The target is a DUF892 family protein from Acinetobacter.

Target sequence: MNAKVQIQLSEQLIPFYSVADIISAYSLASESAIQLRTLTNQISKATVFVKAYAEENKVDSTIFAELENLIVISHQLANSQADTYGLELKRHKQEPDDQYNAGDLHDAYSLAYENTSWLQTMFYQIKDEAEIVKDAVKQNIHSAVFGGLDNLIHIAAYLADNHSNTFDVEREKYEAAWEVSKND

Starting minibinder: SARRDFYMAIQVQASVEAVKEILKKYSLEEGKEKLRKYIARFSKIAEESKDPREKQFFESLAARLKEVLAAM

Structure prediction before any mutation:
Amino acid sequence: MNAKVQIQLSEQLIPFYSVADIISAYSLASESAIQLRTLTNQISKATVFVKAYAEENKVDSTIFAELENLIVISHQLANSQADTYGLELKRHKQEPDDQYNAGDLHDAYSLAYENTSWLQTMFYQIKDEAEIVKDAVKQNIHSAVFGGLDNLIHIAAYLADNHSNTFDVEREKYEAAWEVSKND
Amino acid sequence: SARRDFYMAIQVQASVEAVKEILKKYSLEEGKEKLRKYIARFSKIAEESKDPREKQFFESLAARLKEVLAAM
């Protein structure tokens, strides 16, 4: 049972946050995870294109297997992250608290930061594997054929880095706010 | 937090399930070889990571995949 308690804070500042602030955090995280999941699909399609080109040019297409497998793993990871944020959104929309504290926001942005960072690491693994494939087939296939794939991998890594930095800034902001509230 | 630890376990499990699904495409011996490569890849990421939470995630993933290999 949530009791509505109004605390007079005449000698200290304790920031209070609304359900809207929590929804905003998890919505931003959800949007980021969905965008990155979509990019894994685009990277997959670009990989299929290069693989088909390679098959037409006498390349054993099994050289692409590890790249394709890393993309599948990354897609599933992004999907699981998006589902997690969806569960948190549903929980807070259906059973909102009257007040949230800085620790609640810190926890939301910490989750978003770490999840996005792990997905970013996976995009670097995909980038490295794409370079291995490119080098392995260079006598049959001009590197320009990989241009679309290379661009999509770069965009995904860049976007993941941008999102993780945004979440890290918010995480540090609410960590500091939470530490202040505990010392009061 | 305990909630973030719970979600980490969910992310690890999702990654394990993706690998298990991938392994269905291979013979038993090819699947074991692929799985050893994934274990090595994720272990290396964990060893090189300076972020304790990232290290924990990839160590957990590698450990779970070692269990999958042992059961094969």
């Amino acid at each position: 049972m949530n009791a509505k308690v109004q605390i007079q804070l005449s000698e200290q500042l304790i920031p209070f946050y609304s359900v809207a602030d929590i929804i905003s955090a998890y919505s931003l995280a959800s949007e980021s995870a969905i965008q990155l999941r979509t990019l894994t699909n685009q990277i997959s399609k670009a990989t299929v294109f290069v693989k088909a080109y390679a098959e037409e040019n006498k390349v054993d297409s099994t050289i692409f297997a590890e790249l394709e497998n890393l993309i599948v793993i990354s897609h599933q990871l992004a999907n699981s992250q998006a589902d997690t944020y969806g569960l948190e959104l549903k929980r807070h929309k259906q059973e909102p608290d009257d007040q949230y504290n800085a620790g609640d926001l810190h926890d939301a942005y910490s989750l978003a930061y770490e999840n996005t960072s792990w997905l970013q690491t996976m995009f670097y693994q995909i980038k490295d594997e794409a370079e291995i494939v490119k080098d392995a087939v260079k006598q049959n296939i001009h590197s320009a054929v990989f241009g679309g794939l290379d661009n999509l991998i770069h965009i995904a890594a860049y976007l993941a880095d941008n999102h993780s930095n945004t979440f890290d800034v918010e995480r540090e902001k609410y960590e500091a706010a939470w530490e202040v509230s505990k010392n009061d | 937090s305990a909630r973030r630890d719970f979600y980490m376990a969910i992310q690890v499990q999702a990654s394990v399930e993706a690998v298990k699904e991938i392994l269905k495409k291979y013979s038993l011996e090819e699947g074991k070889e692929k799985l050893r490569k994934y274990i090595a890849r994720f272990s290396k990421i964990a060893e090189e990571s300076k972020d304790p939470r990232e290290k924990q995630f990839f160590e957990s993933l590698a450990a779970r995949l070692k269990e999958v290999l042992a059961a094969m």

All structures and binding outcomes here are computed predictions, not laboratory measurements.

## Mutant 1

Does predicted binding survive the binder change E54->G intact? Yes, and it improves. In helix 3, E54 lies against target W118 and hydrogen-bonds to target T121, whereas glycine only grazes W118. Binder Q11 also shifts, gaining hydrogen bonds to target Q81 and N115 while losing one to T84, which may explain the gain. This mutant becomes the current lead.

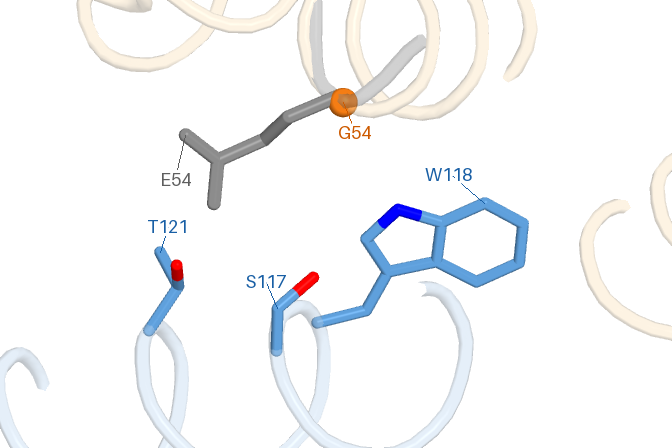
E54->G is shown with the old side chain in gray, the new in orange, and target S117, W118 and T121 in blue. Each close-up shows one of several predicted models, with close polar atoms joined by dashes; the text goes by what most predictions agree on, which may be fewer bonds.

## Mutant 2

Is Q11->N/Y26->H expected to increase affinity? No, a decrease is expected. The shorter N11 in helix 1 keeps target L77 and N115 but trades Q81 for S80. In the binder's loop, H26 loses tyrosine's hydrogen bond to target N69. Reduced reach at either position could be responsible.

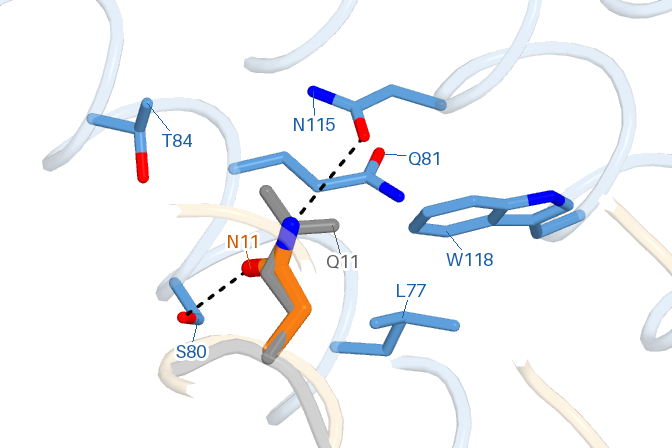
Q11->N is shown with target L77, S80, Q81 and N115.

## Mutant 3

Is there any binding penalty from Y26->A/R41->M/R53->Y? Yes, a large one is predicted. The old side chains hydrogen-bond to target N69 and Q125 and form salt bridges with target E129 and E114. The mutant cannot be placed reliably on the target, so blaming the loss of these polar links is only an inference.

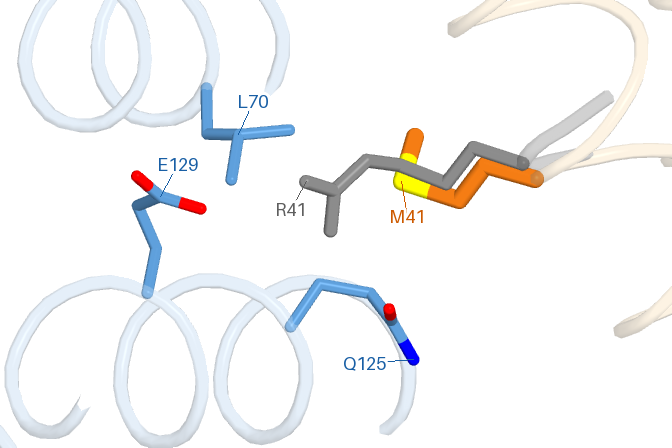
R41->M is shown with target L70, Q125 and E129.

## Mutant 4

What would you expect from K34->H? Expect roughly unchanged binding. Histidine gives up the salt bridge from helix 2 to target E66, and binder Y38 loses its hydrogen bond there too, suggesting that both links are dispensable. The current lead stays.

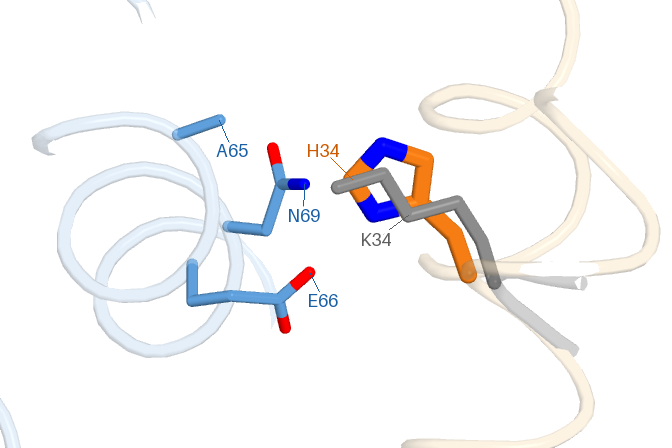
K34->H is shown with target A65, E66 and N69.

## Mutant 5

Does modelled binding hold up under V19->I? Yes, at about the same level. Both side chains rest against target I73, while neighboring binder A18 loses its contact with that residue. The extra carbon brings no evident benefit and is not kept.

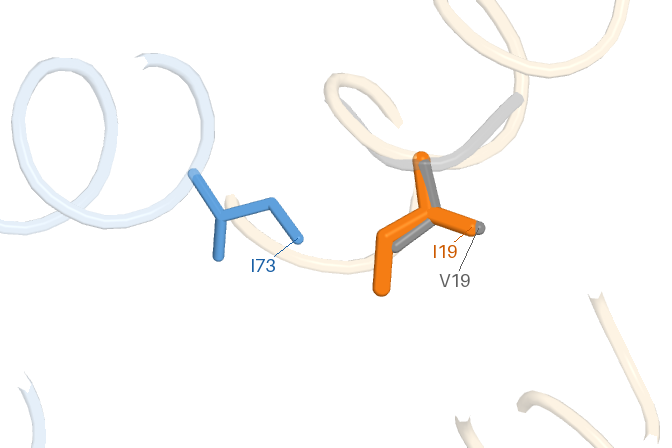
V19->I is shown with target I73.

## Mutant 6

Should R4->K/Q11->T/G54->Y raise affinity? No, a large drop is expected. In the current lead, R4 in helix 1 pairs with target D107 and E114, Q11 hydrogen-bonds to target Q81 and N115, and G54 sits beside target W118. Disrupted polar contacts or crowding by tyrosine are plausible causes, but no dependable bound structure emerges to distinguish them.

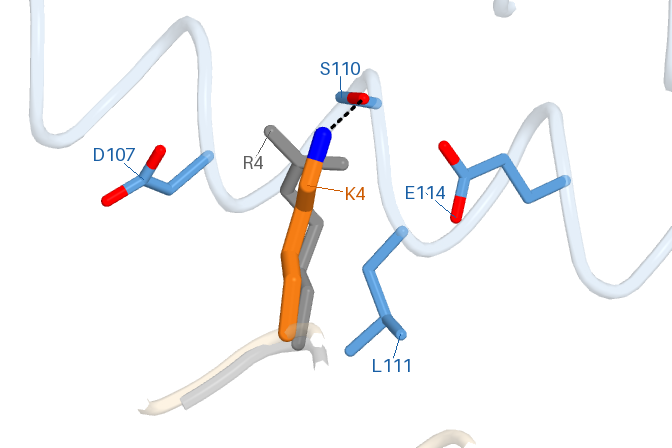
R4->K is shown with target D107, S110, L111 and E114.

## Mutant 7

Does A18->M/R41->L carry a binding penalty? Yes, the predicted penalty is heavy. M18 adds contact with target V72, but L41 in helix 2 hardly reaches target L70 and Q125. Leucine cannot replace arginine's hydrogen bond to Q125 or its salt bridge with target E129, making it the likelier cause.

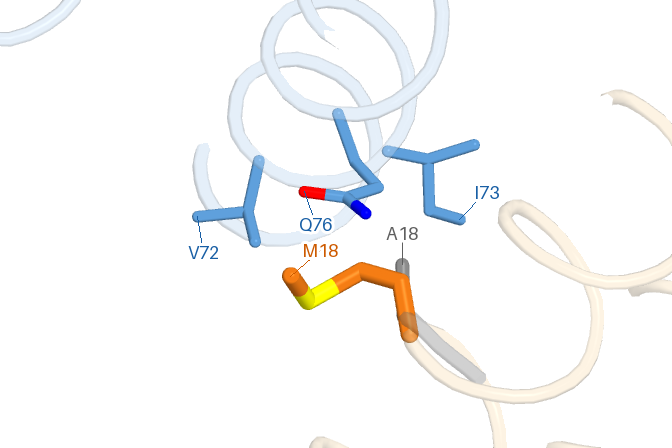
A18->M is shown with target V72, I73 and Q76.

## Mutant 8

How would you expect Y7->A/Y38->F to fare? Expect much the same binding. A7 in helix 1 gives up most of tyrosine's packing and its hydrogen bond to target E88. F38 in helix 2 loses hydrogen bonds to target E66 and N69 and settles against N69 and I73. The losses may be cheap, or the new packing may offset them. Neither change is kept.

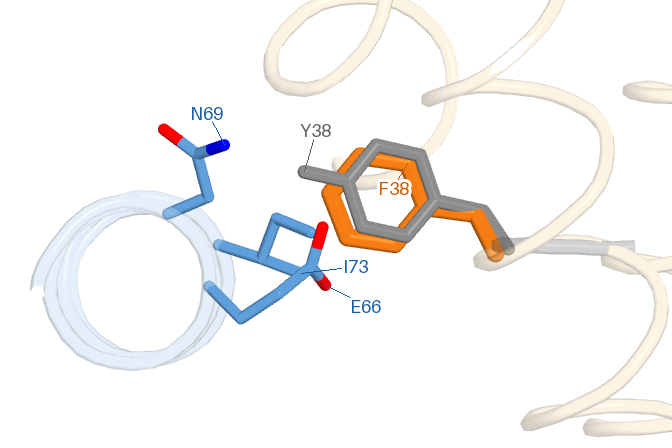
Y38->F is shown with target E66, N69 and I73.

## Mutant 9

Does predicted binding withstand S15->L/L35->A/Y38->L? Yes, and it strengthens. Where serine only skims target L77, L15 in helix 1 covers I73, Q76 and L77. L38 exchanges tyrosine's hydrogen bonds for nonpolar contact with target I73, which binder F42 now also meets, and binder K37 gains a salt bridge with target E66. Binder position 35 has no lasting target contact before or after. Better coverage of I73 may be the benefit, and all three changes enter the current lead.

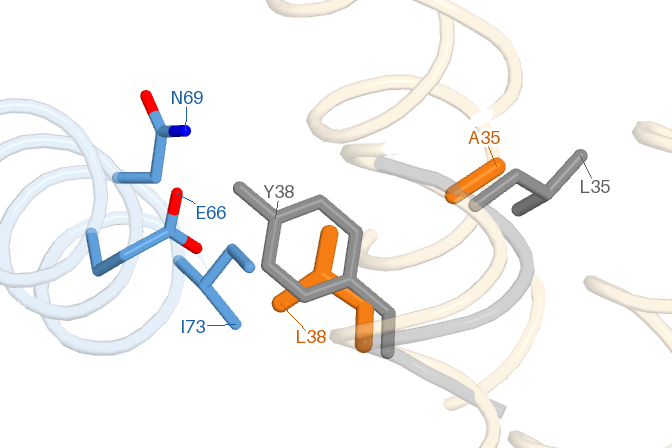
Y38->L/L35->A is shown with target E66, N69 and I73.

## Mutant 10

Is I10->V/K34->H likely to increase affinity? No, little difference is expected. Binder position 10 only brushes target S80 with either side chain. Binder positions 34 and 37 both lose their salt bridges with target E66, again suggesting that this charge contributes little. The current lead stays.

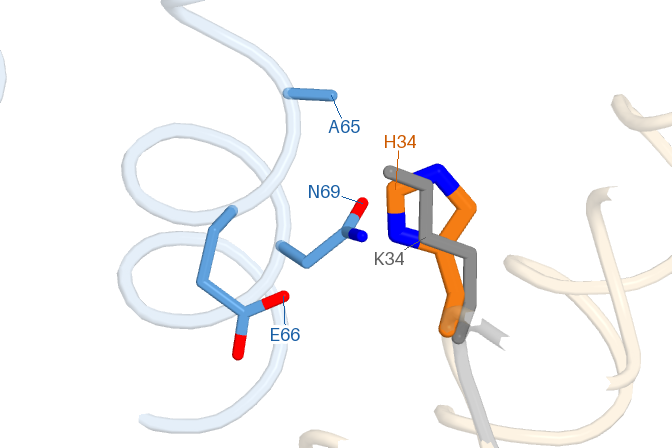
K34->H is shown beside target A65, E66 and N69.

## Mutant 11

Is there a binding cost to R3->K/Y7->E/F57->W? Yes, a cost is predicted. K3 preserves the salt bridge with target E88, and W57 keeps target W118 while adding L77. E7, however, puts a negative charge near E88, where tyrosine offers a hydrogen bond. Repulsion would explain why this mutant suffers while the one containing A7 does not, though the change is not isolated.

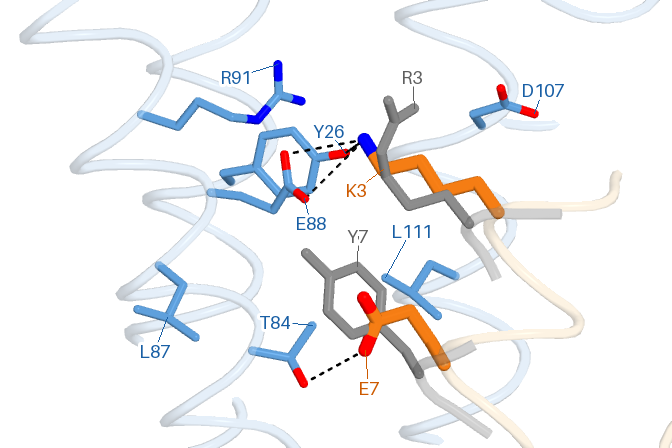
Y7->E/R3->K is shown with target T84, E88, R91 and L111.

## Mutant 12

What should you expect from L15->I/K37->A/G54->E? Expect weaker binding. I15, branched closer to the backbone, keeps target I73 and L77 but loses Q76. A37 drops the salt bridge with target E66, while E54 recovers its contacts with target W118 and T121. The contacts do not single out a cause.

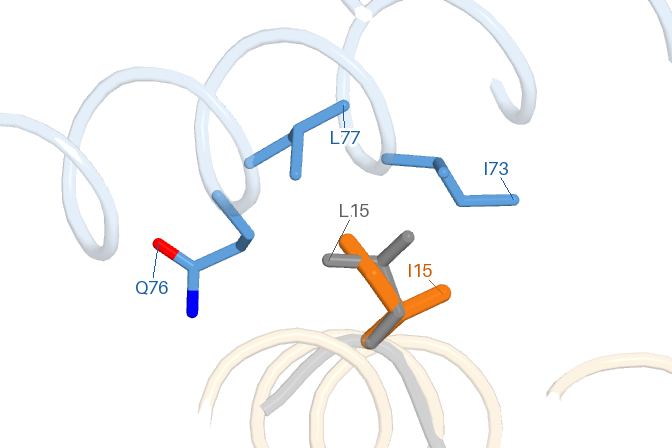
L15->I is shown with target I73, Q76 and L77.

## Mutant 13

Does computed binding survive K34->H alone in the current lead? Yes, essentially intact. Target E66 loses its salt bridges with binder K34 and K37 but picks up binder R41, so its partners appear interchangeable. The change is not carried forward.

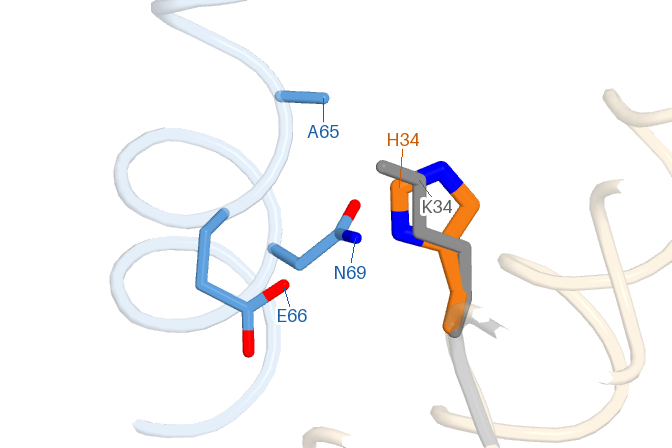
K34->H is shown near target A65, E66 and N69.

## Mutant 14

Is R41->Q/F58->V expected to improve affinity? No, a steep decrease is expected. Q41 still meets target L70 and hydrogen-bonds to Q125, but it lacks the charge to pair with E129. In helix 3, the small V58 loses phenylalanine's packing against target W118 and T121. Either loss, or both, could matter.

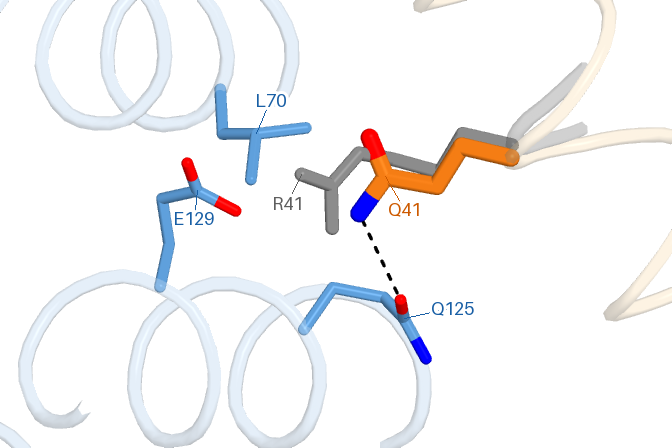
R41->Q is shown with target L70, Q125 and E129.

## Mutant 15

Any binding penalty from L15->S/G54->E? None; the prediction is a bonus. Both changes restore starting residues. S15 gives up leucine's packing, but binder Q11, A18 and F57 regain contact with target Q81, I73 and L77, respectively. E54 again lies against target W118 and hydrogen-bonds to T121. Since glycine is favored in mutant 1, the preference at position 54 may depend on its surroundings, or S15 may supply the gain. This becomes the current lead.

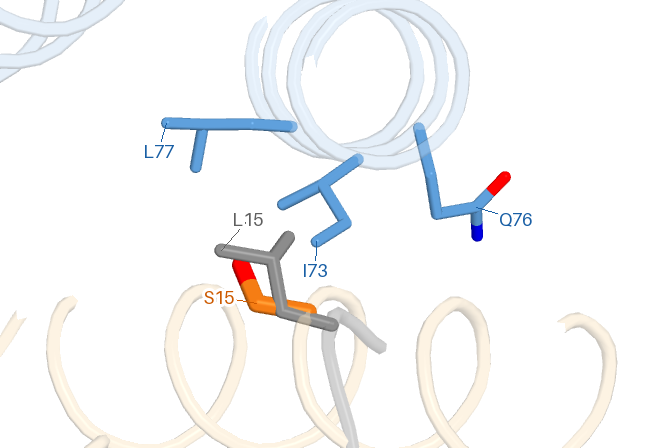
L15->S is shown with target I73, Q76 and L77.

## Mutant 16

What would you expect if R41->L/F42->Y were applied? Expect much weaker binding. L41 touches target Q125 but loses the hydrogen bond there and the salt bridge with E129. Y42 loosens phenylalanine's contact with target I73 and M122, perhaps because its hydroxyl suits that nonpolar patch poorly.

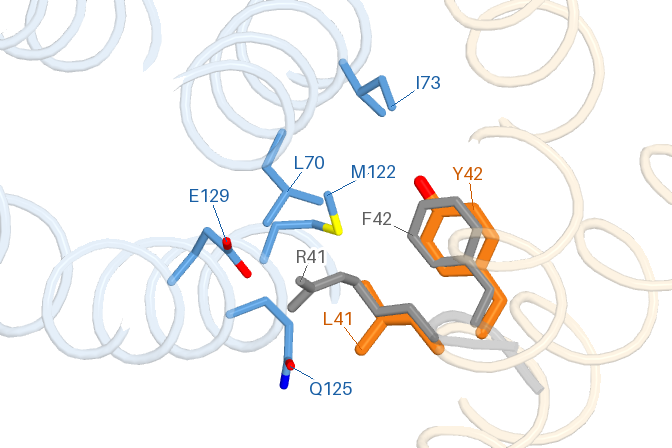
R41->L/F42->Y is shown with target L70, I73, M122, Q125 and E129.

## Mutant 17

Does predicted binding come through M8->A/K37->E/L38->M intact? No, it weakens. A8 still touches target W118, though with a smaller side chain, and M38 keeps target I73 while adding N69. E37 faces target E66 with a like charge, and binder K34 loses its salt bridge there. Merely losing those bridges is tolerated elsewhere, so repulsion or altered packing seems the likelier cause.

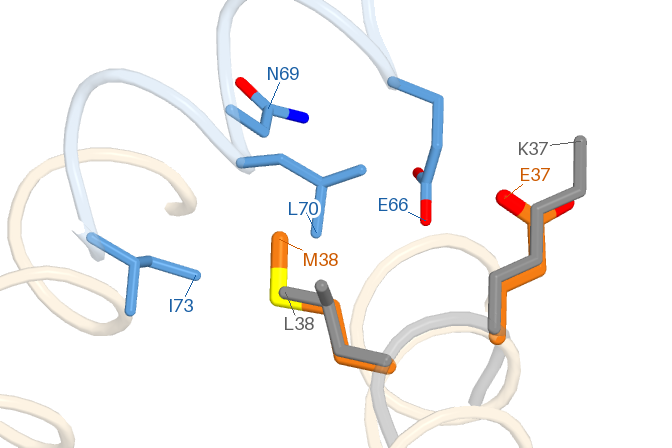
L38->M/K37->E is shown with target E66, N69, L70 and I73.

## The resulting design

The best design overall is mutant 15: SARRDFYMAIQVQASVEAVKEILKKYSLEEGKEKARKLIARFSKIAEESKDPREKQFFESLAARLKEVLAAM

Its predicted binding is far better than that of the start, yet it differs only by L35->A/Y38->L. L38 meets target I73 directly, while any effect of A35 is presumably indirect. No mutant separates the two.

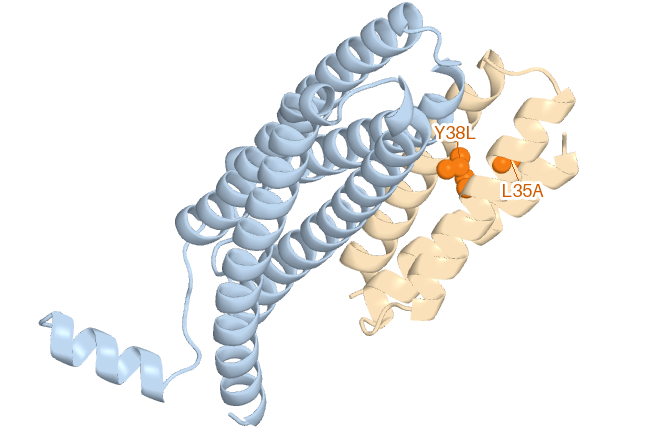
The final complex is shown with the target in pale blue, the binder in pale orange, and the side chains from L35->A/Y38->L as orange spheres.

## What this target wants

The predictions favor nonpolar coverage of target I73, L77, W118 and M122. Binder A18, V19, I22, L38 and F42 gather around I73, while M8, F57 and F58 cover the rest. Leucine at binder position 38, paired with alanine at 35, is preferred over the starting pair. Added bulk is no sure gain, since isoleucine at 19 is neutral and the best design has serine at 15.

Among polar contacts, the predictions most consistently favor binder R41, which combines packing, a hydrogen bond to target Q125 and a salt bridge with target E129. Every mutant replacing it fares far worse, although each carries other changes too. More tentatively, they favor keeping binder R4 and R53 by the target's acidic D107/E114 patch, along with binder Q11 and Y26. Binder position 34 tolerates histidine, and glycine and glutamate at 54 each appear in improved designs.

The changes to avoid, judging from predictions for combined mutants, are removing the charge at binder position 41, shrinking F58, adding a hydroxyl to F42, and placing acidic side chains beside target E66 or E88.